Designing a minibinder against lumazine synthase

How does a small protein cover a surface that is part grease and part charge? The site on 6,7-dimethyl-8-ribityllumazine synthase from Alphaproteobacteria poses this problem. Nonpolar target residues such as M97, F109, M142 and V145 lie among charged ones such as R90, D98, K131, E134 and R141. Covering the first kind can be favorable, but burying the second without a partner is costly.

Target sequence: MTEERRVLIVEARFYQDIADELAKGAQRELEEAGLGHDRLAVPGVFEVPGAIRFAIRAMETHSATTNYAGLVALGTVIRGETDHYEHISREATRALMDIATQQSVALGFGILTCDTQDQAKARAAVDQGNKGAEAVRACLRMMEVKKDFRLAQR

The starting binder has 63 residues and three helices: SFEDSVESYFRMMLNLARSGELTAEEAYEVAQNLYDTLMENGLSDEEAEEVRELYEEFLEKLR

The two are predicted to dock like this:
């Protein structure tokens, strides 16, 4: 059987209802593209880059049971509720950018940073901002680039 | 630095568009996912201006 390309969703789930909407949008977009996925939950946004690095390392060492063709980072940071709001958002996004440019992985960005939970809910809602789907679309574009390079380098 | 990481990402998108691996529209879509994320991060006014300038330079260099 031909191996189906799969995406790993790494999600911070501290704000569970917002995390559910982010995942719903991401999953719908993956289903429409005909792709499978797995989900890896972490407590907060600070943990997301490290979890992605673990998944990459597992694939590089052939320890993983699944070779993911792309990764999607999801999470929410709320001003005044998340200690070190600006530091966590900035450093997580910086780490993810460095992973994308330095580790040859297809990565979509779906971390919300908002002043209130209502703002984050609006940006996550599949019938409003639908940030999860946006992150998946970016991931899918980079998955095709990665696939083309491997074929071109044969 | 943070700004170096941002510049590196947009440079990667531009290179992929110039090589033909992405259309200009596809490169725009991927870069905009990051740009929207960054502008939500609660950046200082100075950081936001630097990110905006890098993004605008990237857009100008796309066809």
């Amino acid at each position: 059987m031909t191996e189906e390309r799969r995406v790993l969703i790494v999600e911070a789930r501290f704000y569970q209802d917002i995390a559910d909407e982010l995942a719903k949008g991401a999953q719908r977009e993956l289903e429409e593209a005909g792709l499978g996925h797995d989900r890896l939950a972490v407590p907060g946004v600070f943990e997301v880059p490290g979890a992605i690095r673990f998944a990459i390392r597992a694939m590089e060492t052939h320890s993983a049971t699944t070779n993911y063709a792309g990764l999607v980072a999801l999470g929410t940071v709320i001003r005044g509720e998340t200690d070190h709001y600006e530091h966590i958002s900035r450093e997580a996004t910086r780490a993810l950018m460095d992973i994308a440019t330095q580790q040859s992985v297809a990565l979509g960005f779906g971390i919300l940073t908002c002043d209130t939970q209502d703002q984050a809910k609006a940006r996550a809602a599949v019938d409003q901002g639908n940030k999860g789907a946006e992150a998946v679309r970016a991931c899918l574009r980079m998955m095709e680039v990665k696939k083309d390079f491997r074929l071109a380098q044969r | 630095s943070f700004e170096d990481s941002v510049e590196s990402y947009f440079r990667m998108m531009l290179n992929l568009a110039r090589s033909g691996e992405l259309t200009a529209e596809e490169a725009y879509e991927v870069a905009q996912n990051l740009y929207d994320t960054l502008m939500e991060n609660g950046l200082s006014d100075e950081e936001a201006e630097e990110v905006r300038e890098l993004y605008e330079e990237f857009l100008e260099k796309l066809r």

Every structure here is a computed model, and every outcome is a prediction drawn from those models, not a measurement. Each trial mutates the best design so far, called the parent, and is compared with it.

Trial 1. Problem: What does L34Y do in the binder's second helix? Solution: The design ranks far lower, and the parent stays. L34 rests against target M97 and F109, whereas the tyrosine variant has no reliable placement. A rigid ring may be a poor fit for this nonpolar spot.

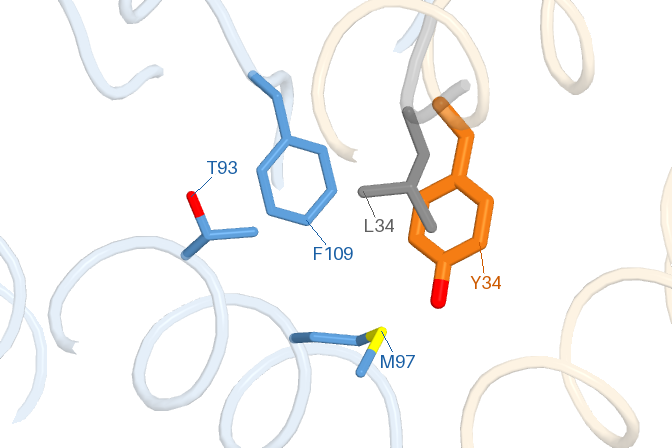
L34Y near target T93, M97 and F109, with the old side chain gray, the new one orange and target residues blue. These views use one predicted model apiece and draw its polar contacts as dashes; only those that persist from model to model count as bonds in the text.

Trial 2. Problem: How does L22M fare in the loop after the first helix? Solution: Predicted affinity is essentially unchanged, so leucine stays. Both side chains touch target V145, suggesting that either flexible, nonpolar residue can do this job.

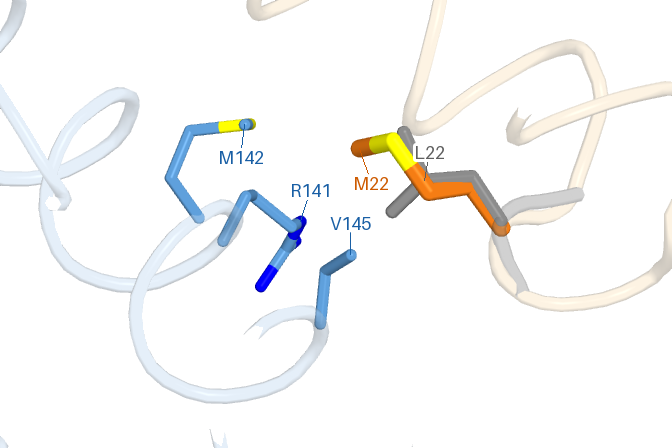
L22M with target R141, M142 and V145.

Trial 3. Problem: What follows from E29Y in the second helix? Solution: The modelled interface deteriorates, and the mutation is dropped. E29 forms a salt bridge with target R141, which neutral tyrosine cannot replace. That loss is a plausible cause, though the variant's position is too uncertain to inspect.

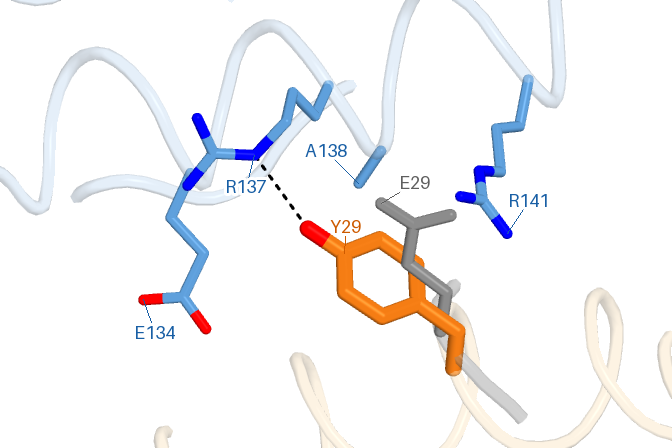
E29Y with target E134, R137, A138 and R141.

Trial 4. Problem: What is the effect of S5A in the first helix? Solution: It ranks lower and is set aside. S5 lies against target M97 and hydrogen-bonds to D98. The variant yields no trustworthy complex, but alanine differs only in lacking the hydroxyl, which points to that hydrogen bond as useful.

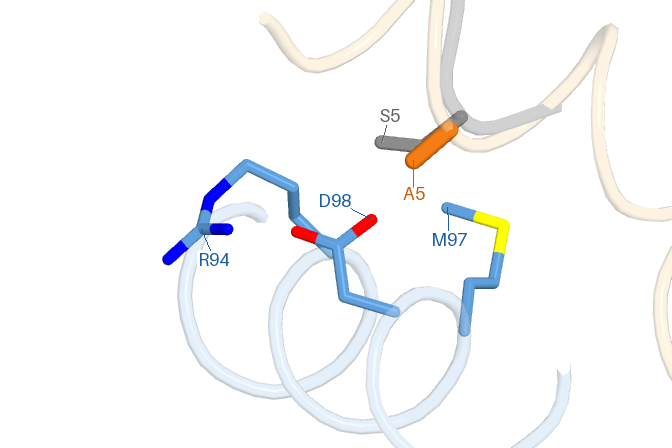
S5A beside target R94, M97 and D98.

Trial 5. Problem: What happens with E21K in the first loop and D36S in the second helix? Solution: Predicted affinity rises sharply, and this design becomes the parent. Binder E21 sat near target D148, and binder D36 near target E134, both pairings of negative charges. K21 keeps the contact with target F149, while S36 hydrogen-bonds to K131 and E134. Relief of repulsion is a likely explanation, but neither mutation can be credited alone.

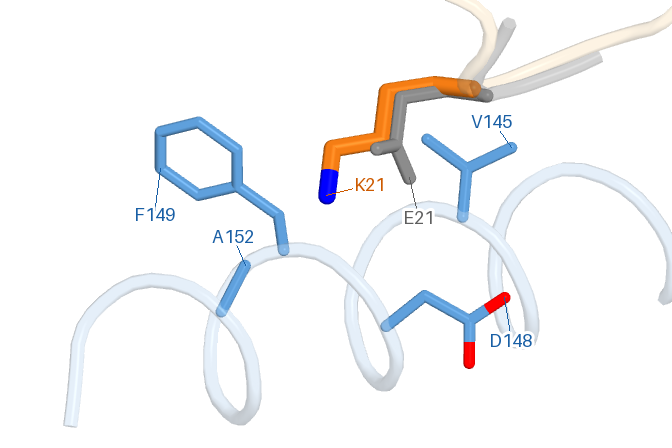
E21K with target V145, D148, F149 and A152.

Trial 6. Problem: How does V6I play out in the first helix? Solution: The ranking holds about level, and valine remains. Both residues lean on target M97, so the extra carbon appears to be tolerated without adding anything.

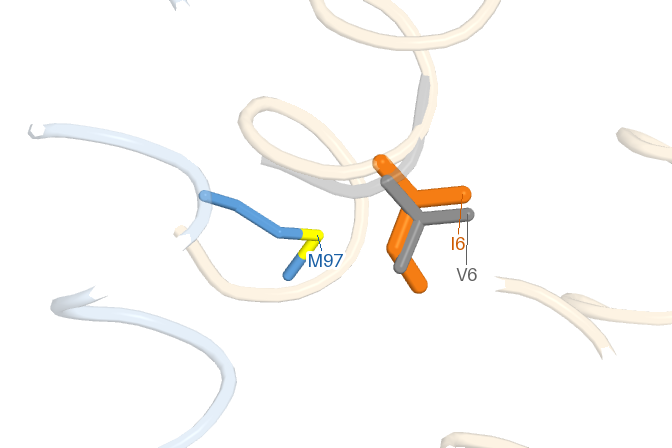
V6I next to target M97.

Trial 7. Problem: What comes of pairing S5R in the first helix with K21I in the following loop? Solution: The design ranks much lower and is discarded. In the parent, S5 bonds to target D98 and K21 touches F149, but the variant cannot be placed dependably. Arginine may crowd the serine's spot near target R94, and isoleucine removes a charge near D148. Either change could be responsible.

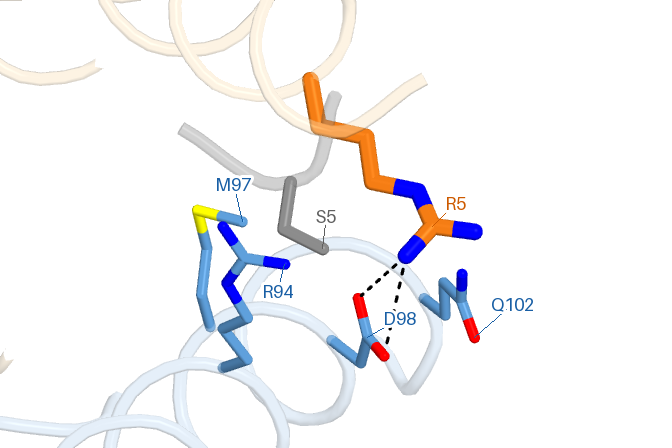
S5R among target R94, M97, D98 and Q102.

Trial 8. Problem: Where does N33R, in the second helix, leave the design? Solution: The modelled interface deteriorates severely, so asparagine stays. N33 hydrogen-bonds to target E134 and the backbone of F109, and nestles against A138. No clear arrangement emerges with arginine. Although it could in principle pair with E134, it is probably too long to reproduce the small amide's geometry.

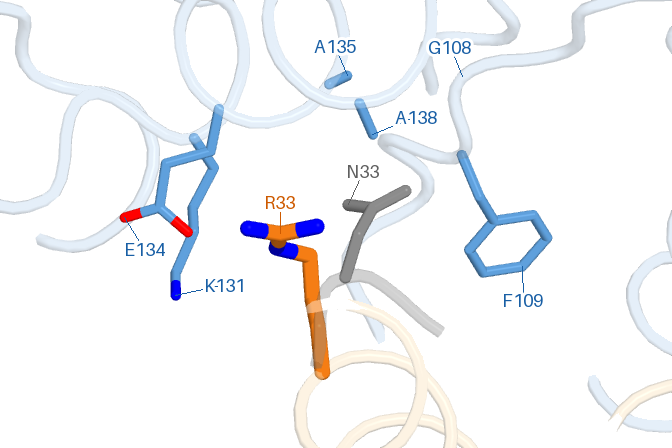
N33R with target F109, K131, E134 and A138.

Trial 9. Problem: What does L38Y do toward the end of the second helix? Solution: Predicted affinity falls steeply, and the parent is kept. L38 sits against target T93, while the tyrosine version finds no well-defined position. The ring may need more room than the target's helix leaves.

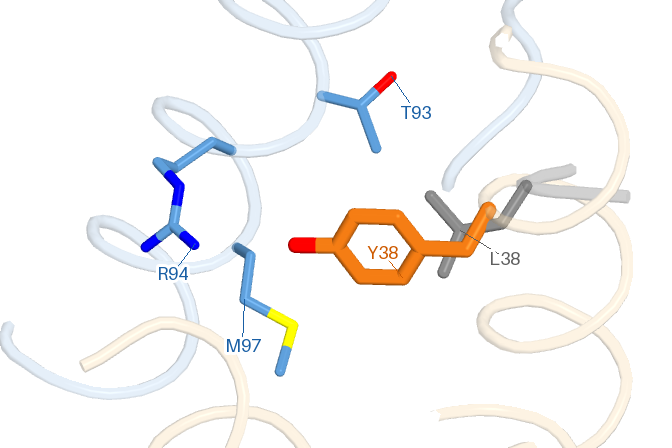
L38Y near target T93, R94 and M97.

Trial 10. Problem: How does N41E fare in the loop after the second helix? Solution: It ranks about the same and is not adopted. In the parent, N41 only grazes target R79 and T113. E41 reaches S89 and T93, hydrogen-bonding to the latter, yet these new contacts bring no evident gain.

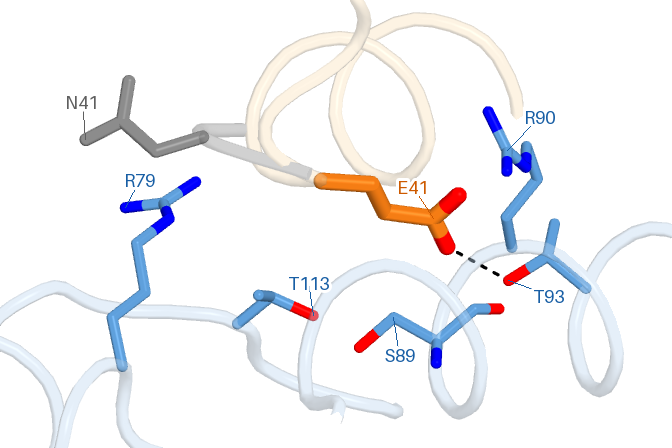
N41E with target R79, S89, T93 and T113, the old binder overlaid on the new pose.

Trial 11. Problem: What is the result of L34F in the second helix? Solution: This design ranks far lower, and leucine remains. The leucine's fit against target M97 and F109 gives way to an unresolved binding mode. Phenylalanine lacks tyrosine's hydroxyl and still fares badly, so the ring's bulk or shape is the likelier obstacle for both.

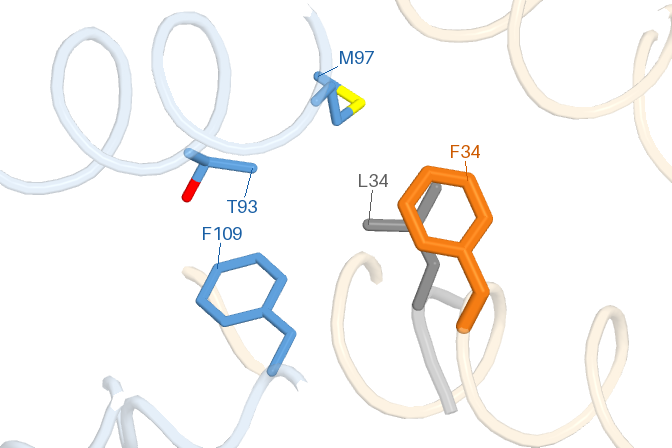
L34F beside target T93, M97 and F109.

Trial 12. Problem: What happens when Y9L in the first helix accompanies E29Q in the second? Solution: The modelled interface deteriorates greatly, and neither is kept. Y9 covers target A100, T101 and F109, and E29 pairs with R141. Leucine offers less surface and glutamine has no charge. The variant's placement is uncertain and the effects cannot be separated, though trial 3 also hints that the charge matters.

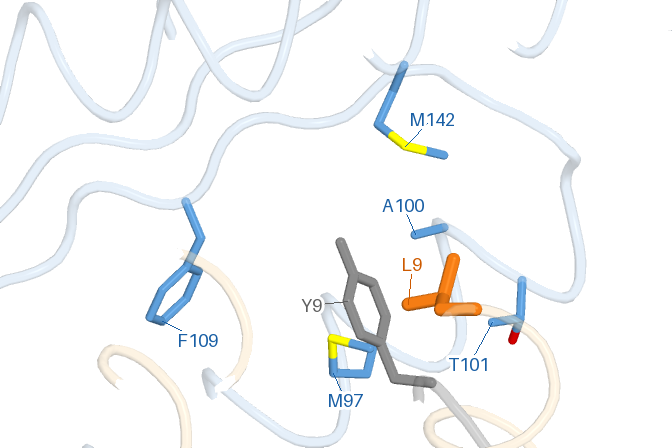
Y9L with target M97, A100, T101 and F109.

Trial 13. Problem: What does E47K do in the third helix? Solution: Predicted affinity stays roughly where it was, and glutamate is retained. E47 has a salt bridge to target R90, and K47 loses it while still touching that arginine. The pair seems to contribute little, perhaps because water competes for it.

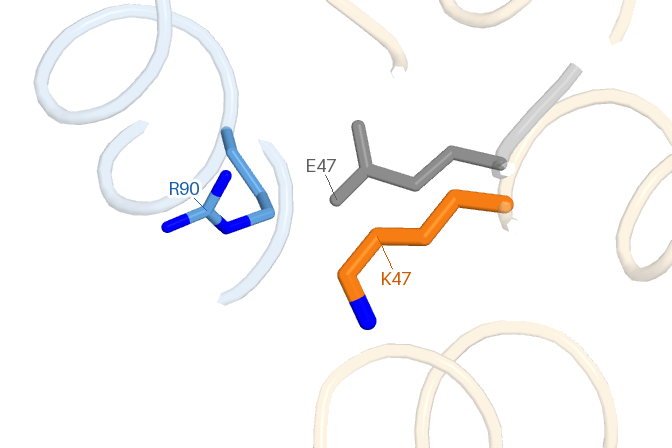
E47K next to target R90.

Trial 14. Problem: How do the loop mutations L22N and E40I fare together? Solution: They rank far lower, leaving the parent in place. L22 contacts target R141 and V145, and E40 contacts T113 and R123. The variant has no dependable pose. A polar amide beside V145 and a nonpolar branch beside R123 are both possible mismatches, and this trial cannot tell them apart.

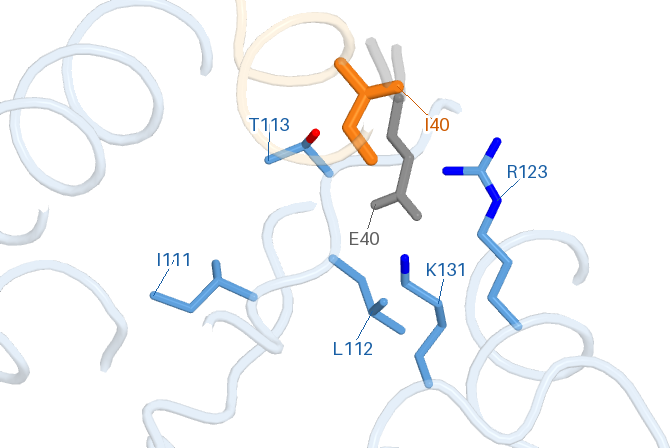
E40I with target L112, T113, R123 and K131.

Trial 15. Problem: What follows from E3A near the start of the first helix? Solution: The ranking shows no real change, so the parent stands. Neither residue keeps a consistent contact with the target, which fits a position outside the interface.

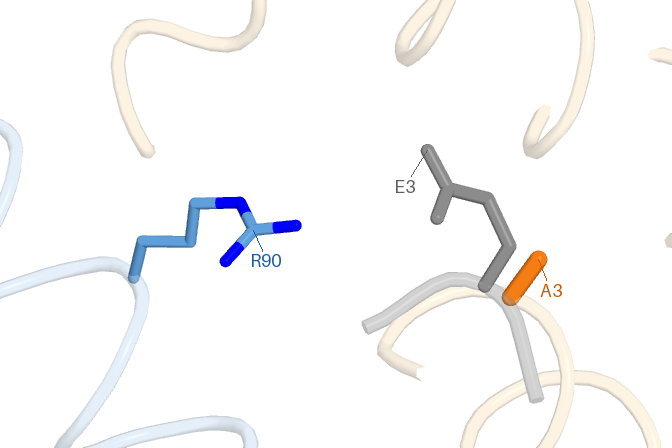
E3A with target R90.

Trial 16. Problem: What is the effect of N41K in the loop after the second helix? Solution: The modelled interface improves, and the mutation joins the parent. Where N41 only brushed target R79 and T113, K41 forms a salt bridge with D115 and a backbone-to-backbone hydrogen bond with T113. Binder E40 also gains a hydrogen bond to the T113 backbone. Since glutamate brought no gain here, lysine's pairing with D115 may be what settles the loop.

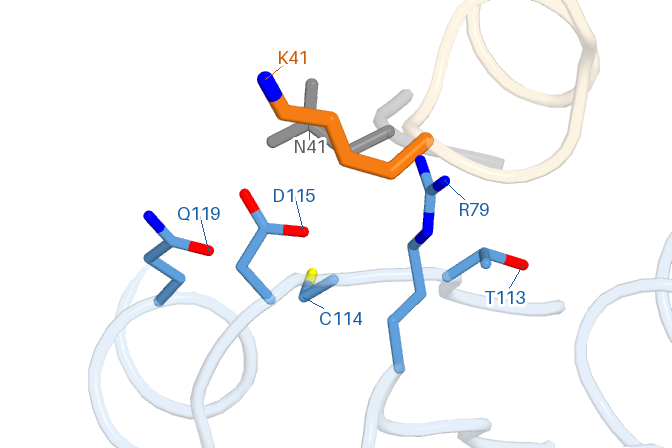
N41K with target R79, T113, C114 and D115.

Trial 17. Problem: How does M13V fare in the first helix? Solution: It ranks higher and is carried forward. M13 touched target M142, while V13 has no lasting target contact. Elsewhere, binder Y9 gains contact with target M97, K21 with V145, and E29 forms a salt bridge with R137, although L22 loses touch with R141. The smaller residue may let the binder reseat, but its own contacts do not explain the gain.

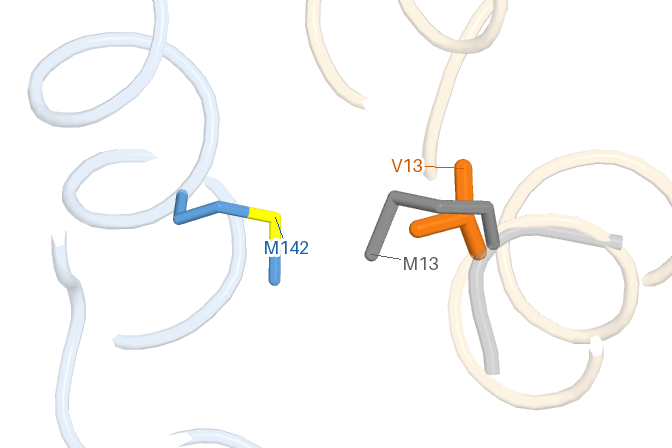
M13V beside target M142.

The best design overall carries M13V, E21K, D36S and N41K. It ranks far higher than the start, and its interface is predicted with confidence.

Final sequence: SFEDSVESYFRMVLNLARSGKLTAEEAYEVAQNLYSTLMEKGLSDEEAEEVRELYEEFLEKLR

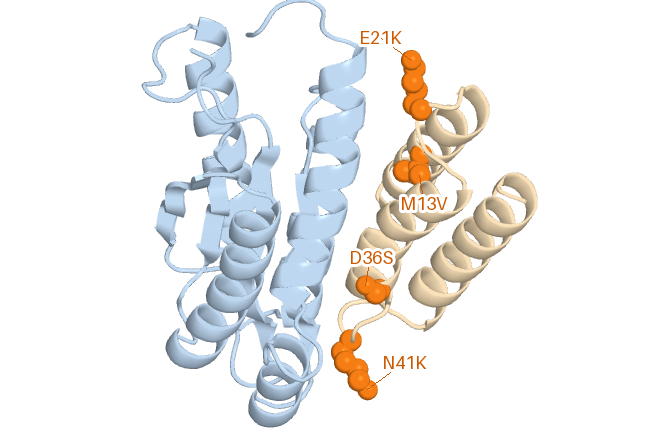
The final complex, with the target pale blue, the binder pale orange and side chains that differ from the start as orange spheres.

What does this target want from a binder? The predictions favor nonpolar cover for target M97 and F109, supplied by binder F2, V6, Y9, L34 and L38, and for M142 and V145, supplied by L16, L22 and V30. Leucine is preferred at 34 and 38, where the aromatic rings tried are best avoided. Position 13 does better with valine than methionine, while 6 and 22 tolerate similar nonpolar residues.

Among polar positions, the models favor a small hydroxyl at binder 5 for target D98, and asparagine over arginine at 33 for E134 and the F109 backbone. They also favor glutamate at 29, facing R137 and R141, and lysine at 41, facing D115. Lysine at 21 and serine at 36 are favored as a pair, which argues against placing acids beside target D148 and E134. Binder E40 pairs with R123 but was never changed alone, and the charges at binder 3 and 47 appear to matter little.